Designing a minibinder against an IrrE N-terminal-like domain

The binder covers a mostly helical surface of an IrrE N-terminal-like domain-containing protein. That surface combines aliphatic and aromatic side chains, including several tyrosines, with a few acidic residues. The binder is a helical miniprotein of 68 residues. All structures and binding outcomes here come from a predictive model, not from experiments.

Target sequence: MACSEKIFNLIKSVYNKVGSLDPIEIAKAYKYNIIYRPIGPTTLGTRIQSCRKTTIILDNNLQEAEQILVPLHEIKHCLMDKGVGTPFLRRYSTFVPISKREAEANEFAMNCLACLYSYDLENLTKYQICDYFNLDYYWSNFI

Starting binder sequence: MTIARAILLAFDTPERRIQQKLNFAELIYRRSGGDERLYRRLVAAARRNDSPSLRRAHAAWERRRRRR

The predicted pose of the binder on its target:
């Protein structure tokens, strides 16, 4: 199984509570604010908590699949990593070691994306799925 | 696609399959900038639980968008 049991159970819990794995619907259900700011091109997303509010900040110029992956990555942190400082999500281009929490966030995001597009992804390999989304093969490590 | 399939199977009822297709229609509606004709086609296919029609409508939109 490419996704940890922890992340599998998290996705099931979110799907059961929200009825969807669309990051916009998840954010609505958990009352997370989503805003767009020119934080790129290297920084893709981050989050802040202020006055008991959770705000997810996304770059204005996210590529297509990133528009779904990046908010999902941040949502995982909002759900499981409260009070833990995590770095900004950056556009990945090399094999750079990442923390367990970052790997979990990528696992959550990539598997939610795969669920959202399940009807188009049937019978594709993990590398073909990355091609479908125009994603670096780095992302194949999380499905 | 083991994990995504396992998640979908854990909730595999006719009602859940239809809801998943409706969720997809909502996602594509947002990503298309509010294309009402596309949305109606996707929703109609979703309510019939018709995966082939859903995929065709989505693929047609993807081809048009990429040619722009």
């Amino acid at each position: 199984m490419a996704c940890s049991e922890k992340i599998f159970n998290l996705i099931k819990s979110v799907y059961n509570k929200v009825g969807s794995l669309d990051p916009i619907e998840i954010a609505k259900a958990y009352k997370y604010n989503i805003i767009y700011r020119p934080i790129g091109p290297t920084t893709l997303g981050t989050r802040i908590q202020s006055c008991r509010k959770t705000t997810i900040i996304l770059d204005n110029n996210l590529q297509e699949a990133e528009q779904i992956l990046v908010p999902l990555h941040e949502i995982k942190h909002c759900l499981m990593d409260k009070g833990v400082g995590t770095p900004f999500l950056r556009r990945y281009s090399t094999f750079v070691p990442i923390s367990k929490r970052e790997a979990e966030a990528n696992e959550f995001a990539m598997n939610c994306l795969a669920c959202l597009y399940s009807y188009d992804l049937e019978n594709l390999t993990k590398y073909q799925i990355c091609d479908y989304f125009n994603l670096d093969y780095y992302w194949s490590n999380f499905i | 696609m083991t994990i995504a399939r396992a998640i979908l199977l854990a909730f595999d009822t006719p009602e859940r399959r239809i809801q998943q297709k409706l969720n997809f229609a909502e996602l594509i509606y947002r990503r298309s900038g509010g294309d009402e004709r596309l949305y109606r086609r996707l929703v109609a296919a979703a309510r019939r639980n018709d995966s082939p029609s859903l995929r065709r409508a989505h693929a047609a939109w993807e081809r048009r968008r990429r040619r722009r």

Mutations always refer to the binder. Each candidate is made from the best design so far and compared with it, beginning with the starting design.

The first candidate is R30K. Arg30, in the binder's second helix, forms a salt bridge with target Asp22 and lies against Ile24. The mutation is predicted to diminish binding sharply. Lysine keeps the salt bridge but loses Ile24, and binder Lys21 loses its hydrogen bond to target Tyr119. Charge alone seems insufficient: arginine's broad, flat guanidinium group may also supply packing.

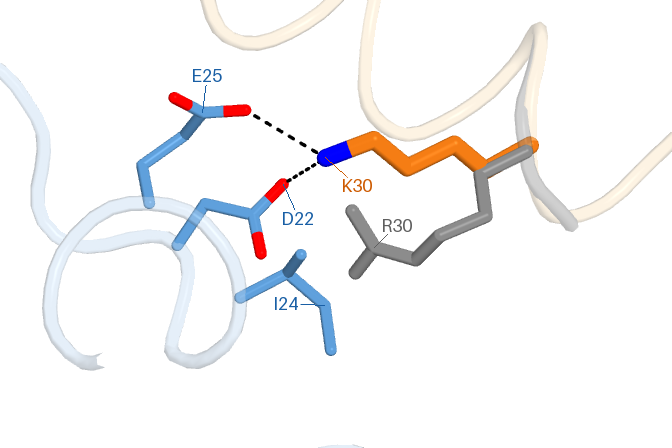
R30K near target Asp22, Ile24 and Glu25, with the old side chain gray, the new one orange and target residues blue. Only one of the repeated predictions is pictured each time, with dashes for its possible hydrogen bonds; the description keeps to bonds found in a majority of the models.

R55M changes a fourth-helix arginine that rests against target Tyr119. By the model, this candidate is far less likely to bind. It cannot be placed on the target with confidence, so its contacts are unknown. Methionine keeps a long nonpolar chain, but perhaps the tyrosine ring favors a positive group beside it.

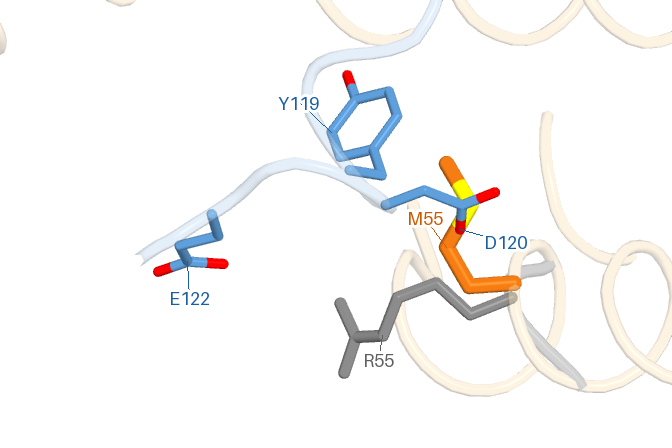
R55M laid onto the earlier design's pose, with target Tyr119, Asp120 and Glu122.

K21E reverses the charge of a second-helix lysine that both touches and hydrogen-bonds to target Tyr119. It comes out far behind in the prediction, with no reliable placement. A carboxylate may be unwelcome beside this ring, particularly with the target's acidic Asp120 next in the chain.

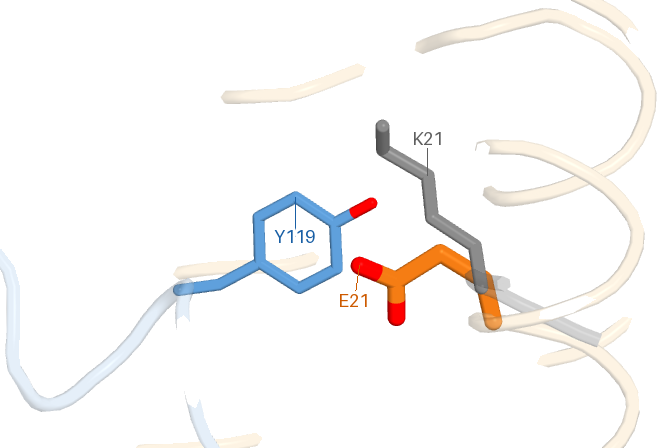
K21E laid onto the earlier design's pose, with target Tyr119.

One position earlier, Gln20 only grazes target Tyr15 and Tyr119. Q20K is expected to be a much weaker binder, and the model finds no convincing complex. Such light contacts explain little, though a charge between the tyrosines could be costly to shield from water.

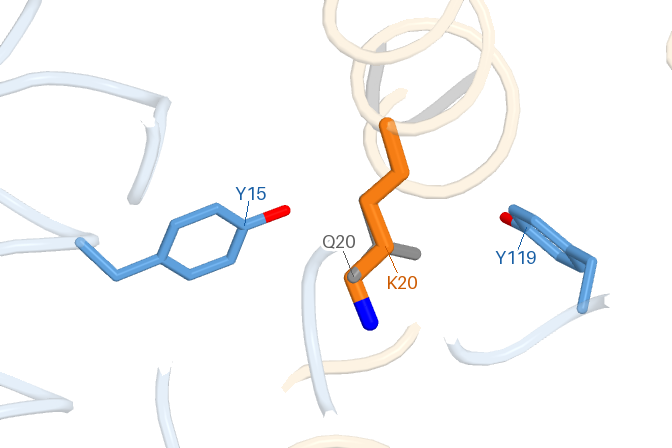
Q20K laid onto the earlier design's pose, with target Tyr15 and Tyr119.

H58M replaces a fourth-helix histidine that leans on target Tyr117 and hydrogen-bonds to Asp120. The candidate scores far below the starting design, and its position on the target is uncertain. Methionine has neither a ring nor a hydrogen-bond donor in its side chain, so it probably cannot do histidine's double job.

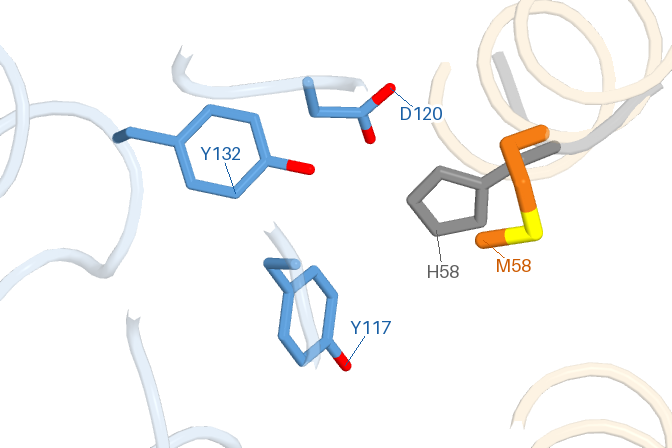
H58M laid onto the earlier design's pose, with target Tyr117, Asp120 and Tyr132.

R16L+R65S exchanges two arginines. Arg16, in the second helix, brushes target Tyr15, Asn16 and Gly19, while Arg65, in the fourth, forms a salt bridge with target Glu64. The pair comes out behind in the prediction. Leu16 just reaches Tyr15, Ser65 has no lasting contact, and the binder shifts. Its Asn23 leaves target Gly19 and Ser20 for Tyr117 and the Leu116 backbone, its Gln20 hydrogen-bonds to the Cys115 backbone, and its Lys21 loses the bond to Tyr119. The missing salt bridge is a plausible cause, but the two mutations cannot be separated.

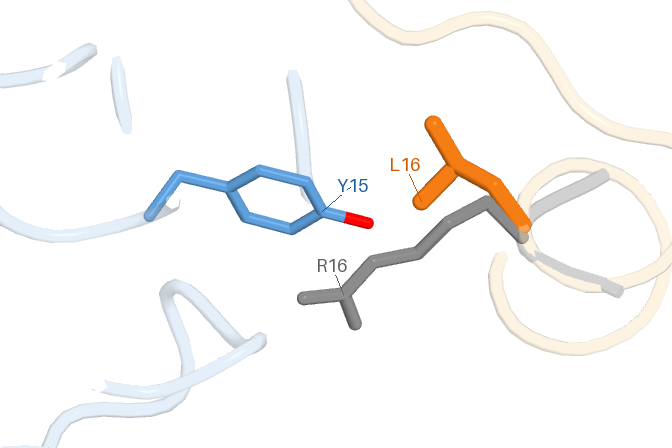
R16L near target Tyr15, with the old binder laid onto the new pose.

N23L alters a second-helix asparagine that hydrogen-bonds to the backbone of target Gly19 and touches Ser20. The model makes binding much less likely and gives no trustworthy arrangement. Leucine is similar in size but has no amide, so it would presumably leave the target loop's backbone without its polar partner.

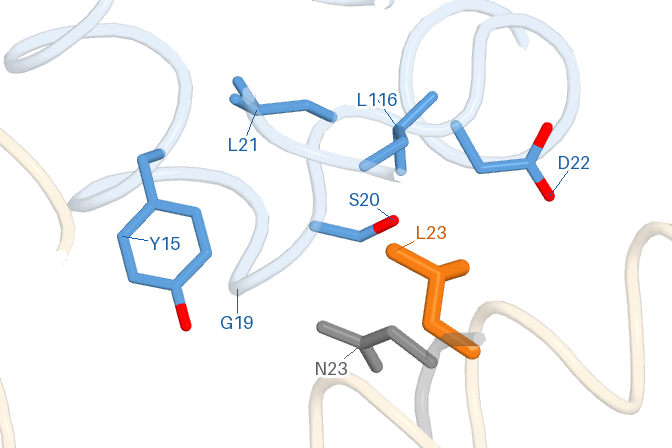
N23L among target Tyr15, Gly19, Ser20, Leu21, Asp22 and Leu116.

A helical turn further on, Leu27 nestles against target Ile68, Leu116 and Tyr117. L27V is predicted to diminish binding greatly, leaving the docking unresolved. Valine is still hydrophobic, but it is shorter and branches close to the backbone, so it probably cannot fill this patch.

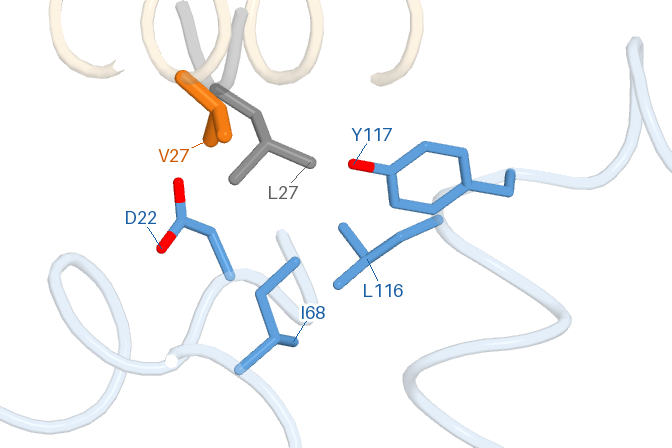
L27V laid onto the earlier design's pose, with target Asp22, Ile68, Leu116 and Tyr117.

R17I+R30T combines mutations at Arg17, which skims target Tyr119, and Arg30, the partner of target Asp22 and Ile24. It scores far below the starting design and yields no dependable complex. Threonine cannot form the salt bridge, which may be enough to explain the result, but the effect of Ile17 is unknown.

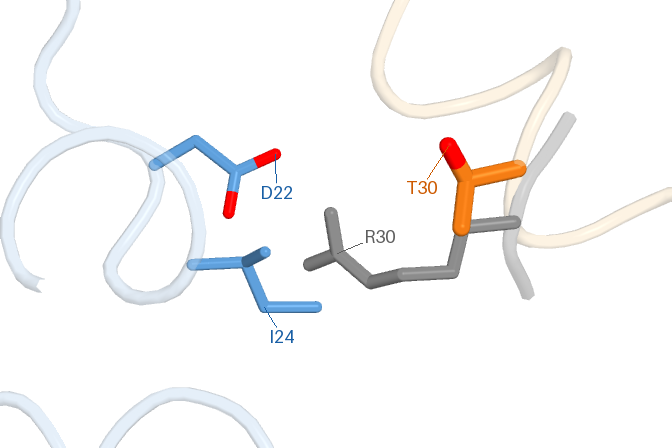
R30T near target Asp22 and Ile24.

A10P falls in the first helix, where alanine makes only faint contact with target Lys12. A much weaker binder is expected, and the model cannot settle its position. Proline lacks the backbone NH that helical hydrogen bonding needs, so it may distort the stretch carrying binder Ile7 and Phe11, both of which meet the target.

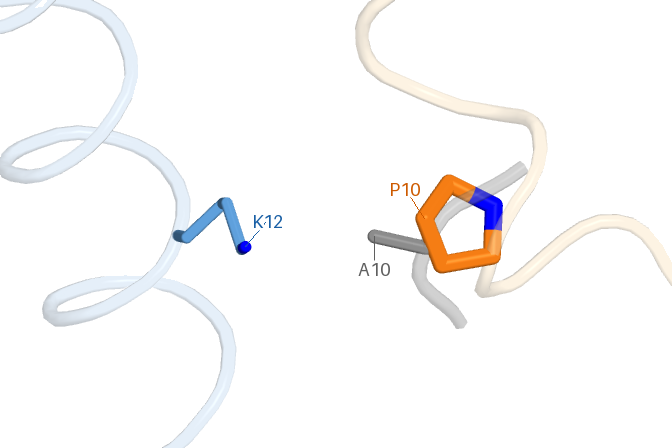
A10P near target Lys12.

Q20E puts an acid in place of the glutamine lying loosely by target Tyr15 and Tyr119. This candidate finishes far behind in the prediction, without a credible binding geometry. Glutamate has nearly glutamine's shape, and lysine also fared badly, which suggests that the site dislikes charge of either sign.

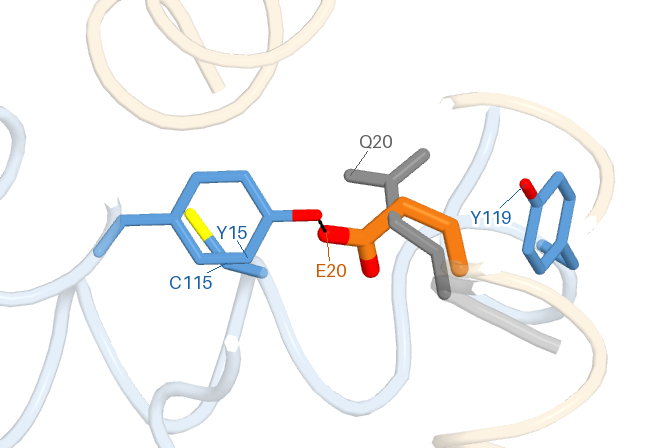
Q20E with target Tyr15, Cys115 and Tyr119.

K21M+R30K changes the lysine bonded to target Tyr119 and the arginine paired with target Asp22. Predicted binding drops steeply, and no placement is reliable. R30K alone already caused a large drop, so this candidate says little about methionine at position 21.

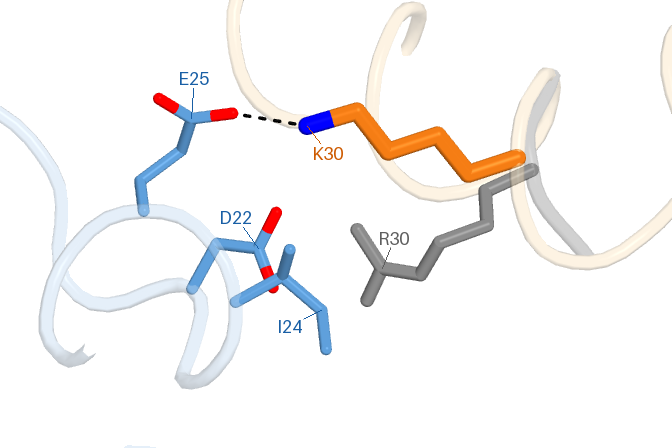
R30K near target Asp22, Ile24 and Glu25.

Q20M gives methionine to the position where glutamine grazes target Tyr15 and Tyr119. It is predicted to boost binding and becomes the best design so far. Met20 touches the same tyrosines just as lightly, and the contact changes appear at the binder's N-terminus. Thr2 reaches target Ile143, Ile3 meets target Ile7, and Ala4 gains a backbone hydrogen bond to Asn111 while leaving Cys115. An uncharged, nonpolar chain may suit the tyrosines better than an amide or a charge, though the local contacts do not establish this.

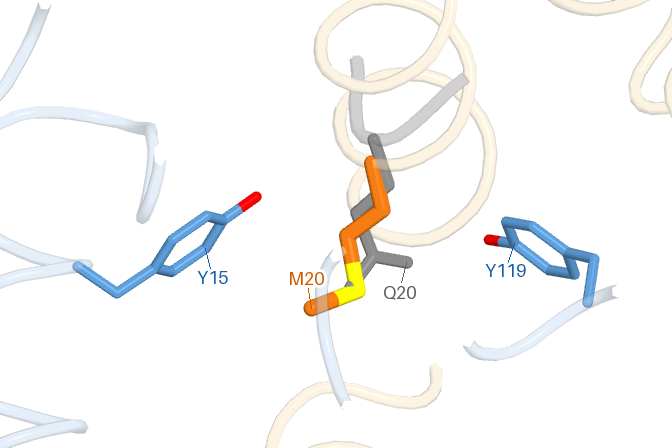
Q20M with target Tyr15 and Tyr119.

With Met20 carried forward, R30Y substitutes an aromatic ring for the arginine that engages target Asp22 and Ile24. It is far less likely to bind, by the model, which cannot dock it convincingly. Tyrosine offers a flat surface without charge, whereas lysine offered charge without that surface. The site appears to need both.

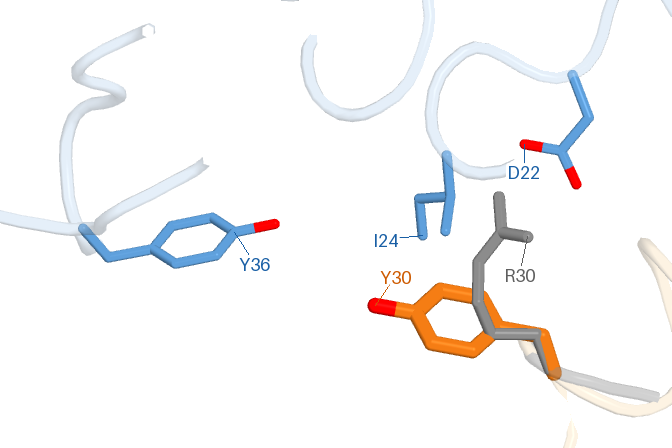
R30Y with target Asp22, Ile24 and Tyr36.

I7V+K21M spans two helices. Binder Ile7 lies against target Phe8, Ile11, Lys12 and Cys115, and Lys21 now touches Tyr119 without the hydrogen bond. The candidate comes out ahead in the prediction, and both mutations join Met20 in the best design so far. Val7 keeps its neighbors apart from Lys12, and Met21 stays on Tyr119. Binder Leu8 now reaches target Cys115, while Arg16 settles against Tyr15 and hydrogen-bonds to Asn16. The smaller valine may let the first helix seat better, but this comparison cannot credit either mutation alone.

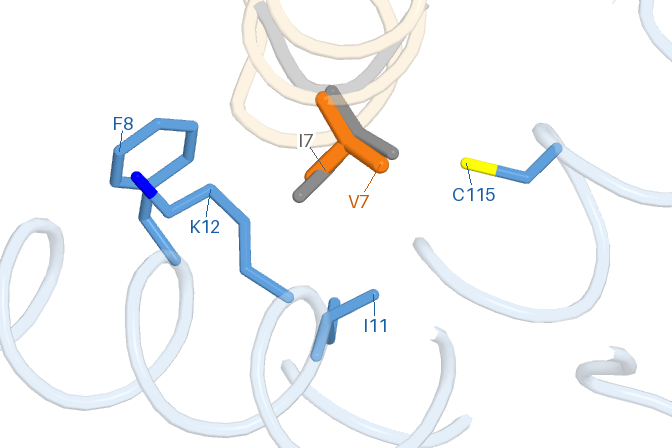
I7V with target Phe8, Ile11, Lys12 and Cys115.

I3N affects the start of the first helix, where isoleucine fits among target Ser4, Ile7, Phe8 and Asn111. It scores far below the best design so far, with no well-defined complex. A polar amide is probably a poor substitute against the nonpolar surfaces of target Ile7 and Phe8.

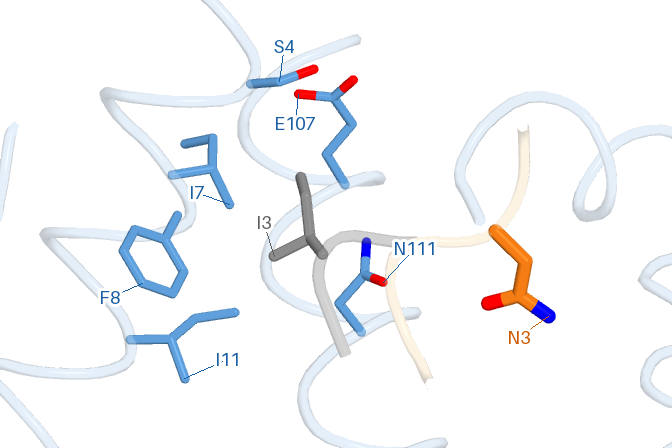
I3N laid onto the earlier design's pose, with target Ser4, Ile7, Phe8, Ile11, Glu107 and Asn111.

R16G removes the side chain that rests on target Tyr15 and hydrogen-bonds to Asn16. The candidate is expected to be a stronger binder, so Gly16 is kept in the best design so far. Glycine makes no steady contact, but binder Asn23 gains a hydrogen bond to Tyr15. Removing bulk may give that tyrosine room to meet Asn23. The earlier leucine retained bulk here, although its effect was mixed with that of R65S.

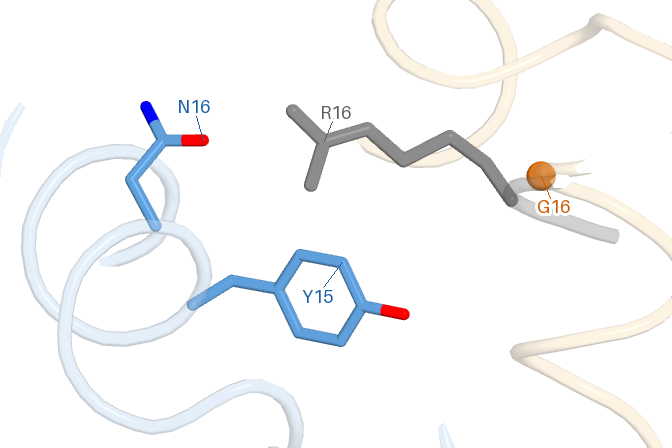
R16G near target Tyr15 and Asn16.

M21K restores lysine where methionine lies against target Tyr119. Predicted binding is essentially unchanged, and Met21 stays. Lysine also touches the ring, though binder Ser51 loses contact with it. Both side chains have a long nonpolar stretch, which may be what the tyrosine needs and glutamate lacks. The tie also suggests that I7V supplied the earlier gain, with the caveat that Gly16 is now present.

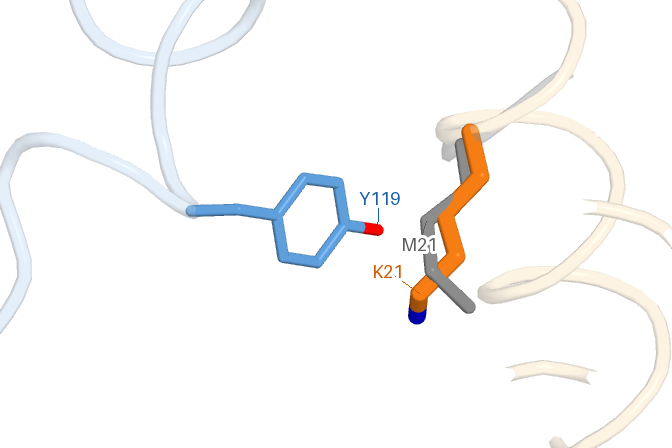
M21K beside target Tyr119.

A6L enlarges a first-helix alanine that sits against target Phe8. The mutation is predicted to diminish binding severely. Leucine still touches Phe8, but binder Thr2 loses target Ile143, and Ile3 loses target Ser4 and Ile7. The added bulk likely pushes the start of the helix away from the surface.

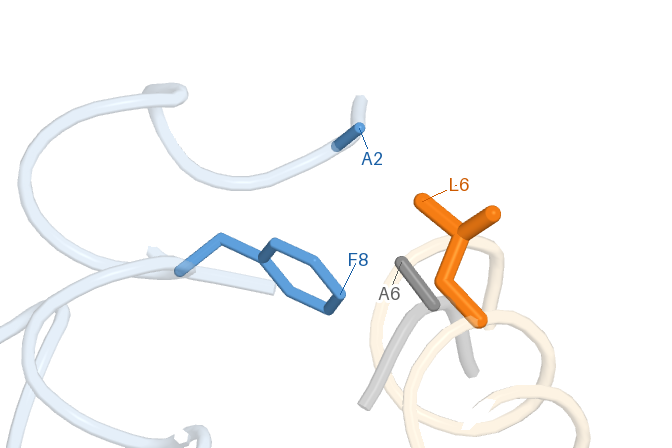
A6L near target Ala2 and Phe8.

The best design overall carries I7V+R16G+Q20M+K21M. It comes out far ahead of the starting design in the prediction, and its interface is modelled with confidence.

Final binder sequence: MTIARAVLLAFDTPEGRIQMMLNFAELIYRRSGGDERLYRRLVAAARRNDSPSLRRAHAAWERRRRRR

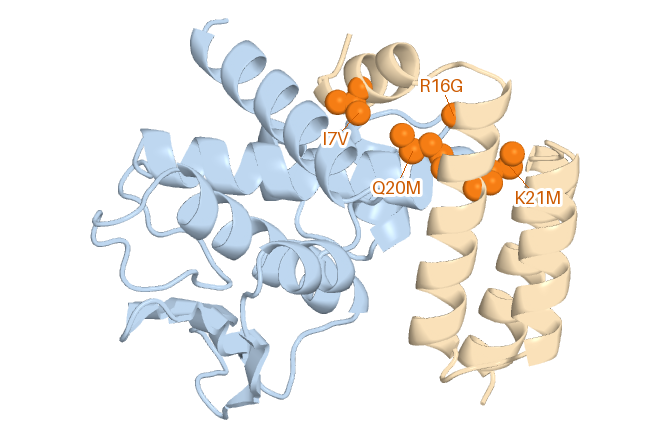
The whole final complex, with the target pale blue, the binder pale orange and side chains that differ from the start as orange spheres.

The predictions favor a close, nonpolar fit between the binder's first helix and the target surface around Phe8, Ile11 and Cys115. That means a hydrophobic residue at binder position 3, small alanine at 6 and, probably, valine at 7. Binder Leu8 and Phe11 extend this face, although neither was varied. A polar residue at 3, extra bulk at 6 and proline at 10 are best avoided.

Around target Tyr15 and Tyr119, the model prefers glycine at binder position 16, uncharged methionine at 20, and methionine or lysine rather than glutamate at 21. It also favors Asn23 for hydrogen bonds to Tyr15 and the Gly19 backbone, a full-length leucine at 27 against Ile68, Leu116 and Tyr117, and arginine at 55 beside Tyr119.

The target's acids appear to want specific partners: binder Arg30 for Asp22 and His58 for Asp120. Binder Arg31 and Arg65 both pair with Glu64, though neither was tested alone. At these polar anchors, the predictions argue against losing the charge or hydrogen bond, and at position 30 even against a substitute of the same charge.